Target, the PRD domain of Escherichia coli stationary phase-inducible protein CsiE: QRDRQLRQSIKRLVNHFRELGNVRFYDEQGLCDQLYTHLAQALNRSLFAIGIDNTLPEEFARLYPRLVRTTRAALAGFESEYGVHLSDEESGLVAVIFGAWLMQENDL

Starting minibinder: SYRRERRDLYRAFERGPEEALRRAIEAAERIDPEFARILRRHAERARGDPGRIANLFLYAVQLLPDRDPSEYSRAIRRFR

Folding the sequences together gives this model.
């Protein structure tokens, strides 16, 4: 089923981010749920070439360059699974979600 | 809880996107004041543009965590 596949893909995305960033998330299911809400719509936008051209993702990347790079790296598998390339706007929103959840974690 | 606040903001967006955006940026300012300033600048330029307003709203509302980060969060600093 498509819904079950997307949730599994998001679990893999979170695992990749954890590995690349060497971080933990106190509530991985909650993170996966928030990502699911966003990525379900982001895939639809990408398939229909719907997007917004602005400089906001670039400005966010200047504030959090490692977060944005790590998010892009983690997304590579997800993008390959669906045959898409998420725009900087979409990947930036994924980075914001990861960042908000990291704010809830202690450093190692 | 920020989870309830996010839900209330989404409901507010349905009633008035520009006011909901203003409120979402105010909430985001409690979390990341520097990014909130960037969002506010973009919001001023987005007046009357529903698509840009919705996009900015998503950036602001998704910044809100489930728990208060001020006492715990050191992890984000590794990614700065």
């Amino acid at each position: 089923q498509r819904d079950r596949q997307l949730r599994q893909s998001i679990k893999r995305l979170v695992n990749h981010f954890r590995e690349l960033g060497n971080v933990r998330f106190y509530d991985e299911q909650g993170l996966c749920d928030q990502l699911y809400t966003h990525l379900a719509q982001a895939l639809n936008r990408s398939l229909f070439a719907i997007g917004i051209d602005n400089t906001l993702p670039e400005e966010f990347a200047r504030l959090y360059p490692r977060l944005v790079r790590t998010t892009r790296a983690a997304l590579a598998g997800f993008e390959s699974e669906y045959g898409v390339h998420l725009s900087d706007e979409e990947s930036g929103l994924v980075a914001v979600i990861f960042g908000a959840w990291l704010m809830q974690e202690n450093d190692l | 809880s920020y989870r309830r606040e996010r839900r209330d903001l989404y409901r507010a967006f349905e009633r008035g996107p520009e006011e909901a955006l203003r409120r979402a940026i105010e909430a985001a300012e409690r979390i990341d004041p520097e990014f909130a300033r960037i969002l506010r600048r973009h919001a001023e330029r987005a007046r009357g543009d529903p698509g840009r307003i919705a996009n900015l709203f998503l950036y602001a509302v998704q910044l809100l965590p489930d728990r208060d980060p001020s006492e715990y969060s050191r992890a984000i600093r590794r990614f700065r």

All structures and binding outcomes here are computed predictions, not measurements.

## Round 1: E34R and R80Q

The first changes to the binder were E34R and R80Q, and predicted binding improved. In helix 3, R34 lay against target L63 just as the glutamate had. At the C-terminus, Q80 stayed against target Y64 and added a hydrogen bond between its backbone and that of target R66. Neither change was tested alone, so the credit could not be divided. Both were kept, and this design became the parent, the running best on which further changes were made.

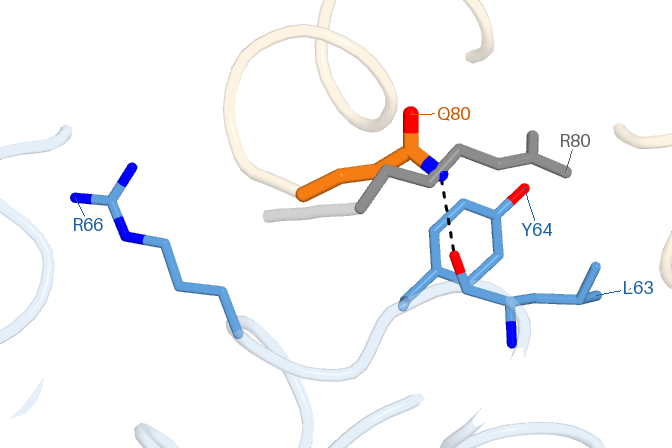
R80Q near target L63, Y64 and R66, with the old side chain in gray, the new one in orange and target residues in blue. Dashes in these pictures mark polar contacts in a single prediction; the description keeps to bonds found in a majority of the models.

## Round 2: R67L and Q80R

Due to R67L and Q80R, the modelled interaction was weakened. In the loop before helix 5, binder R67 had rested on target Y26 and W101 and hydrogen-bonded to the backbone of target A100. Leucine, whose side chain cannot donate a hydrogen bond, kept only the Y26 contact. The restored R80 gained a backbone bond with target L67 but left target Y64. Either loss could have mattered, and the parent stayed.

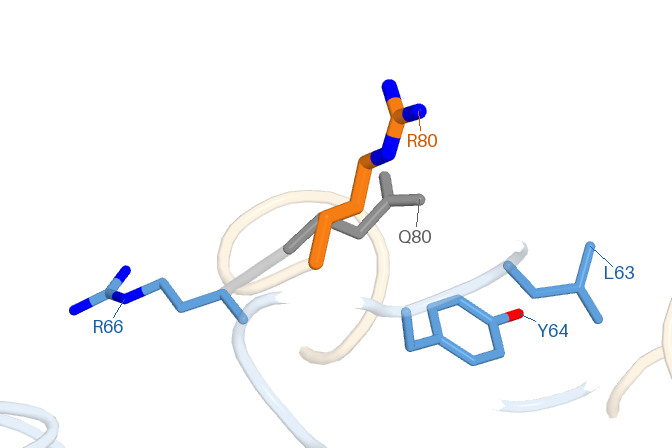
Q80R beside target L63, Y64 and R66.

## Round 3: H42K and R67L

Computed against the parent, H42K with R67L was strongly negative for binding. Binder H42, in helix 3, had hydrogen-bonded to target D53 and E59. Lysine instead bonded to target T55 and formed a salt bridge with E59, while binder R41 lost its own bridge to that glutamate. Binder L67 again retained only target Y26. The lysine may have displaced an existing charge pair, though its cost could not be separated from the leucine's. Both changes were dropped.

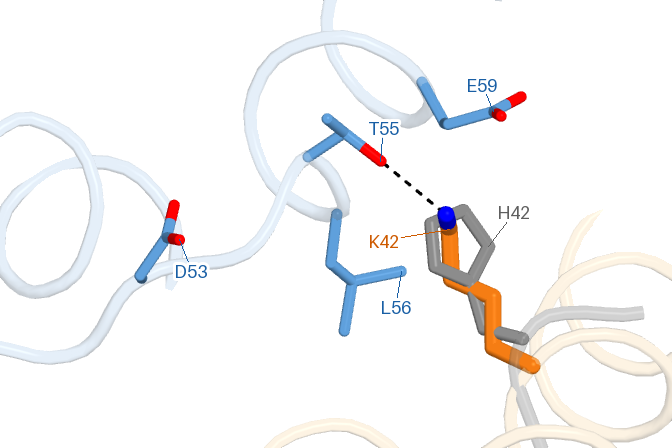
H42K among target D53, T55, L56 and E59.

## Round 4: R34W and R67M

Next came R34W and R67M, and predicted binding worsened. Binder W34 touched target L63 as arginine had, finding no new partner for its larger ring. Binder M67 reached target Y26, A100 and W101 but made no hydrogen bond, suggesting that nonpolar contact alone might not replace arginine there. The salt bridge from binder R41 to target E59 also disappeared. The parent was retained.

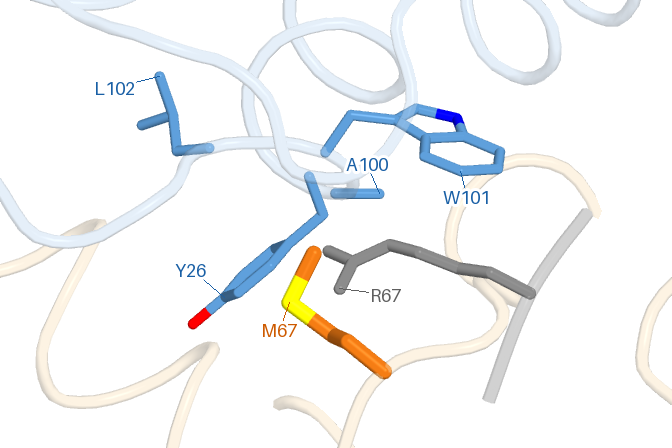
R67M near target Y26, A100, W101 and L102, with the old binder laid onto the new pose.

## Round 5: Y59F and Y72F

With Y59F and Y72F, the predicted interaction was undermined. Each change removed a hydroxyl and left an aromatic ring. In helix 4, F59 still sat against target L56, G92, L93 and V96 but lost the hydrogen bond to the backbone of target E89. In helix 5, F72 kept the contacts with target G99 and A100. That made position 59 the likelier cause, although it was not isolated. Neither change was kept.

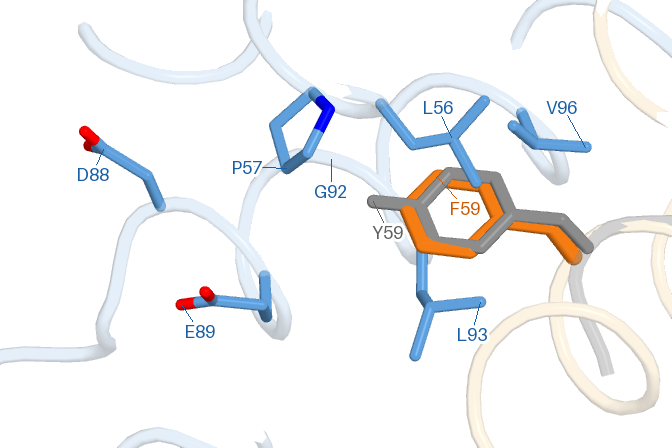
Y59F with target L56, E89, G92, L93 and V96.

## Round 6: G16N and R74I

Compared with the parent, G16N and R74I came out slightly positive for computed binding. Binder loop position 16 had no lasting contact with the target before or after, and I74 in helix 5 leaned on target Q104 as arginine had. These contacts did not explain the gain. Elsewhere, binder D32 settled against target Y64, and binder Q80 gained a hydrogen bond to the backbone of target R66. Both changes entered the parent.

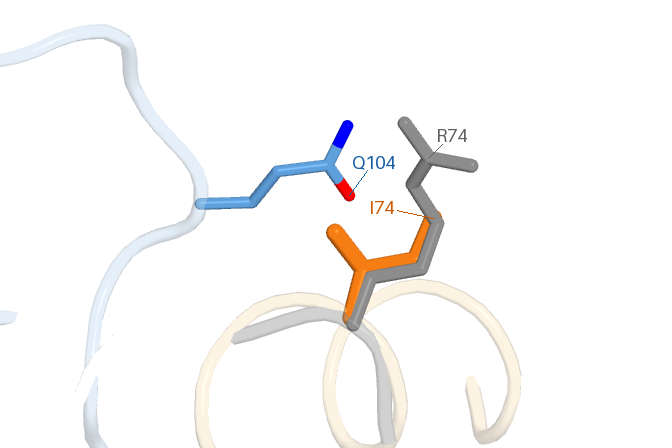
R74I next to target Q104.

## Round 7: I38V

The change in this round was I38V, and predicted binding held about level. Valine, one carbon smaller, preserved the contact between this helix 3 position and target E59, so the extra carbon appeared to contribute little. The parent kept I38.

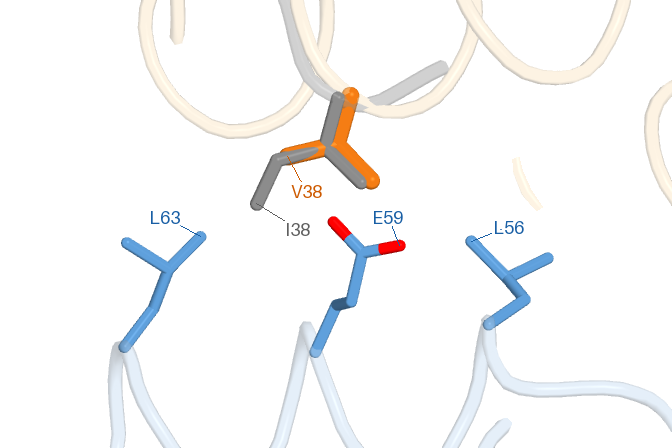
I38V near target L56, E59 and L63.

## Round 8: I38V and D66S

Under I38V and D66S, the modelled interaction was essentially undisturbed. Binder V38 again met target E59. In the binder's loop, the backbone of D66 had hydrogen-bonded to target Y26, whereas S66 bonded to the backbone of target A100, which binder R67 ceased to do. The loop seemed to have traded polar contacts without net benefit, and neither change was carried forward.

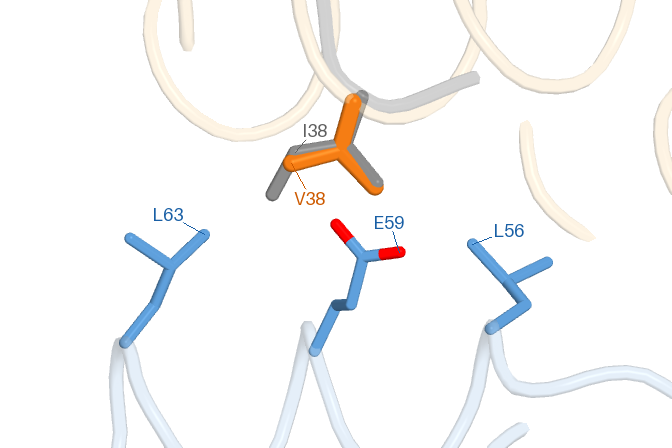
I38V alongside target L56, E59 and L63.

## Round 9: P65W and F79I

Set against the parent, P65W and F79I were strongly negative for predicted binding. Binder F79, at the end of helix 5, had nestled among target F17, G21, V23, R66, L67, T70 and L102. Isoleucine lost touch with G21, V23 and T70, and the backbone bond to R66 went too. The smaller, branched side chain probably underfilled this largely nonpolar pocket.

Binder W65 kept target W101, left target A100 and hydrogen-bonded to target Q34. Removing proline may also have loosened the loop, so the drop could not be assigned to F79I alone. Both changes were discarded.

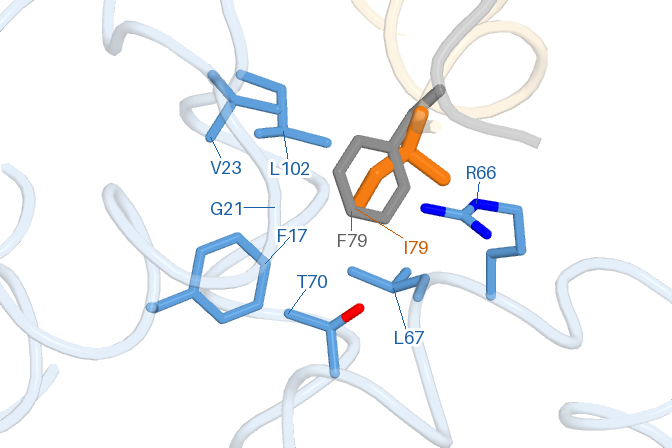
F79I among target F17, G21, V23, R66, L67, T70 and L102.

## Round 10: L63V and E71R

This round paired L63V with E71R, and predicted binding declined. Binder L63 in helix 4 had pressed against target V96, while the shorter valine only grazed target V96 and A100. Binder position 71, in helix 5, stayed at the fringe near target Q104 with either charge. Lost reach at position 63 was a plausible explanation, and the parent stood.

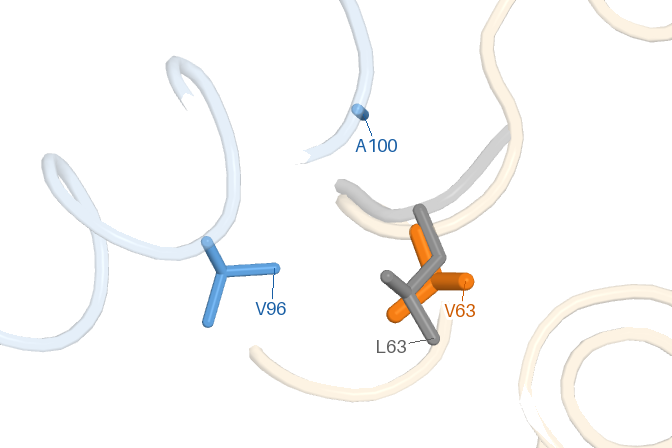
L63V beside target V96 and A100.

## Round 11: I74R

After I74R, the computed interaction was about as strong as before. The restored arginine lay against target Q104 and added a hydrogen bond to it, with no evident benefit. This lone reversal suggested that the slight gain in round 6 had not depended much on isoleucine. I74 remained in the parent.

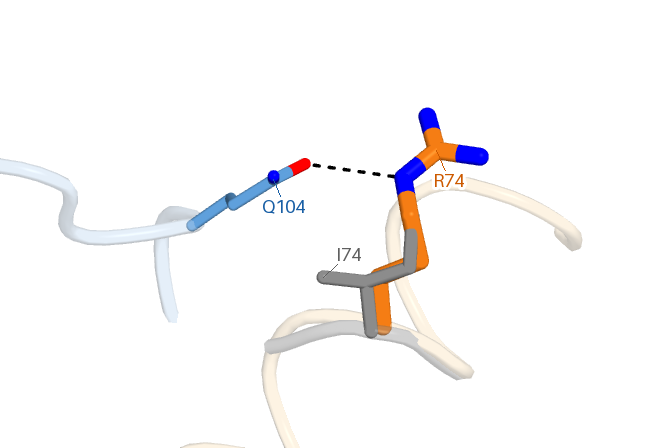
I74R next to target Q104.

## Round 12: H42Q and Y59F

Relative to the parent, H42Q with Y59F was strongly negative for modelled binding. Binder Q42 hydrogen-bonded to target T55 and E59 but gave up histidine's contact with target L56. Binder F59 again lacked the bond to the backbone of target E89. Since both lysine and glutamine at position 42 had engaged E59 in much poorer designs, histidine's compact ring may have mattered beyond its polarity, though both tests included another change. The parent was unchanged.

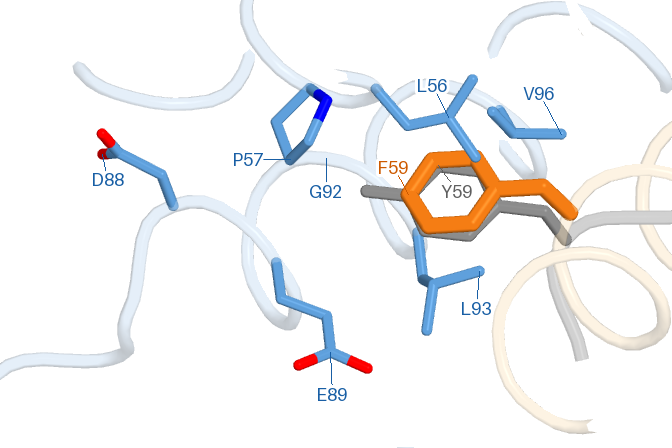
Y59F near target L56, E89, G92, L93 and V96.

## Round 13: N55T and S70E

Here the changes were N55T and S70E, and predicted binding held roughly steady. Binder N55 in helix 4 had only brushed the target, whereas threonine touched and hydrogen-bonded to target E89. Binder position 70, in helix 5, made no persistent contact either way. Losses elsewhere, including binder F35 against target L56, may have offset the new bond. Neither change was adopted.

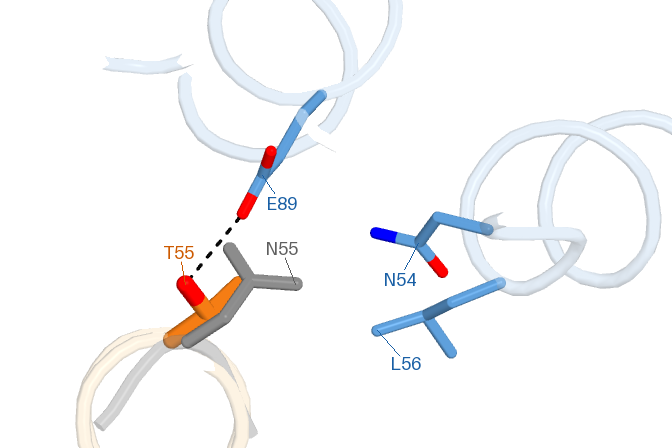
N55T with target N54, L56 and E89.

## Round 14: Q62N

Due to Q62N, the predicted interaction was slightly reinforced. The shorter amide in helix 4 kept the side-chain and backbone hydrogen bonds to target Q34 and the contact with target I97, while leaving target V96. Binder I38 gained contact with target L63, and binder N55 with target E89, so the helices may have seated a little better. The change was kept.

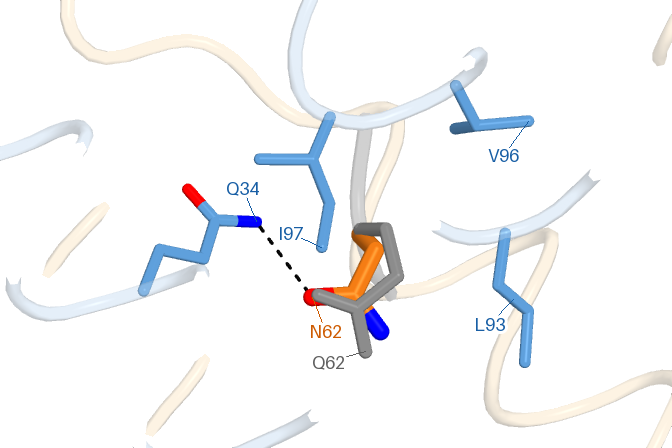
Q62N among target Q34, L93, V96 and I97.

## What the predictions favored

The best design carried G16N, E34R, Q62N, R74I and R80Q. It was predicted to bind far better than the start, with a confidently modelled interface.

Final sequence: SYRRERRDLYRAFERNPEEALRRAIEAAERIDPRFARILRRHAERARGDPGRIANLFLYAVNLLPDRDPSEYSIAIRRFQ

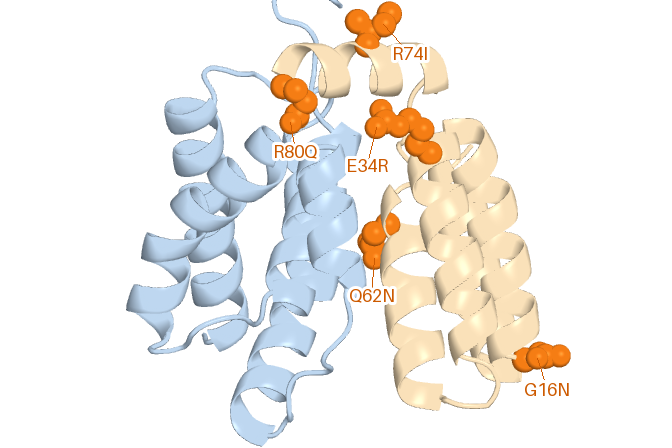
The whole final complex, with the target in pale blue, the binder in pale orange and side chains that differ from the start as orange spheres.

The predictions favored nonpolar side chains large enough to cover the target's hydrophobic patches. Binder F79 filled the pocket around target F17, V23 and L102, binder L63 reached target V96, and binder F35 and L39, which were never varied, covered target L56.

They also favored residues that combined close packing with a hydrogen bond: binder Y59 to the backbone of target E89, binder R67 to the backbone around target A100, binder H42 to target E59, and a short amide at binder position 62 to target Q34. Binder R41 added a salt bridge to target E59. Binder positions 38, 55, 66, 70 and 74 tolerated the alternatives tried, and extra hydrogen bonds there brought no clear gain.

The changes to avoid in the binder were shrinking F79 or L63, removing the Y59 hydroxyl, making R67 nonpolar and replacing H42 with a flexible polar side chain. Each of these cautions was inferred from paired changes, whereas the slight predicted preference for N62 came from a change made alone.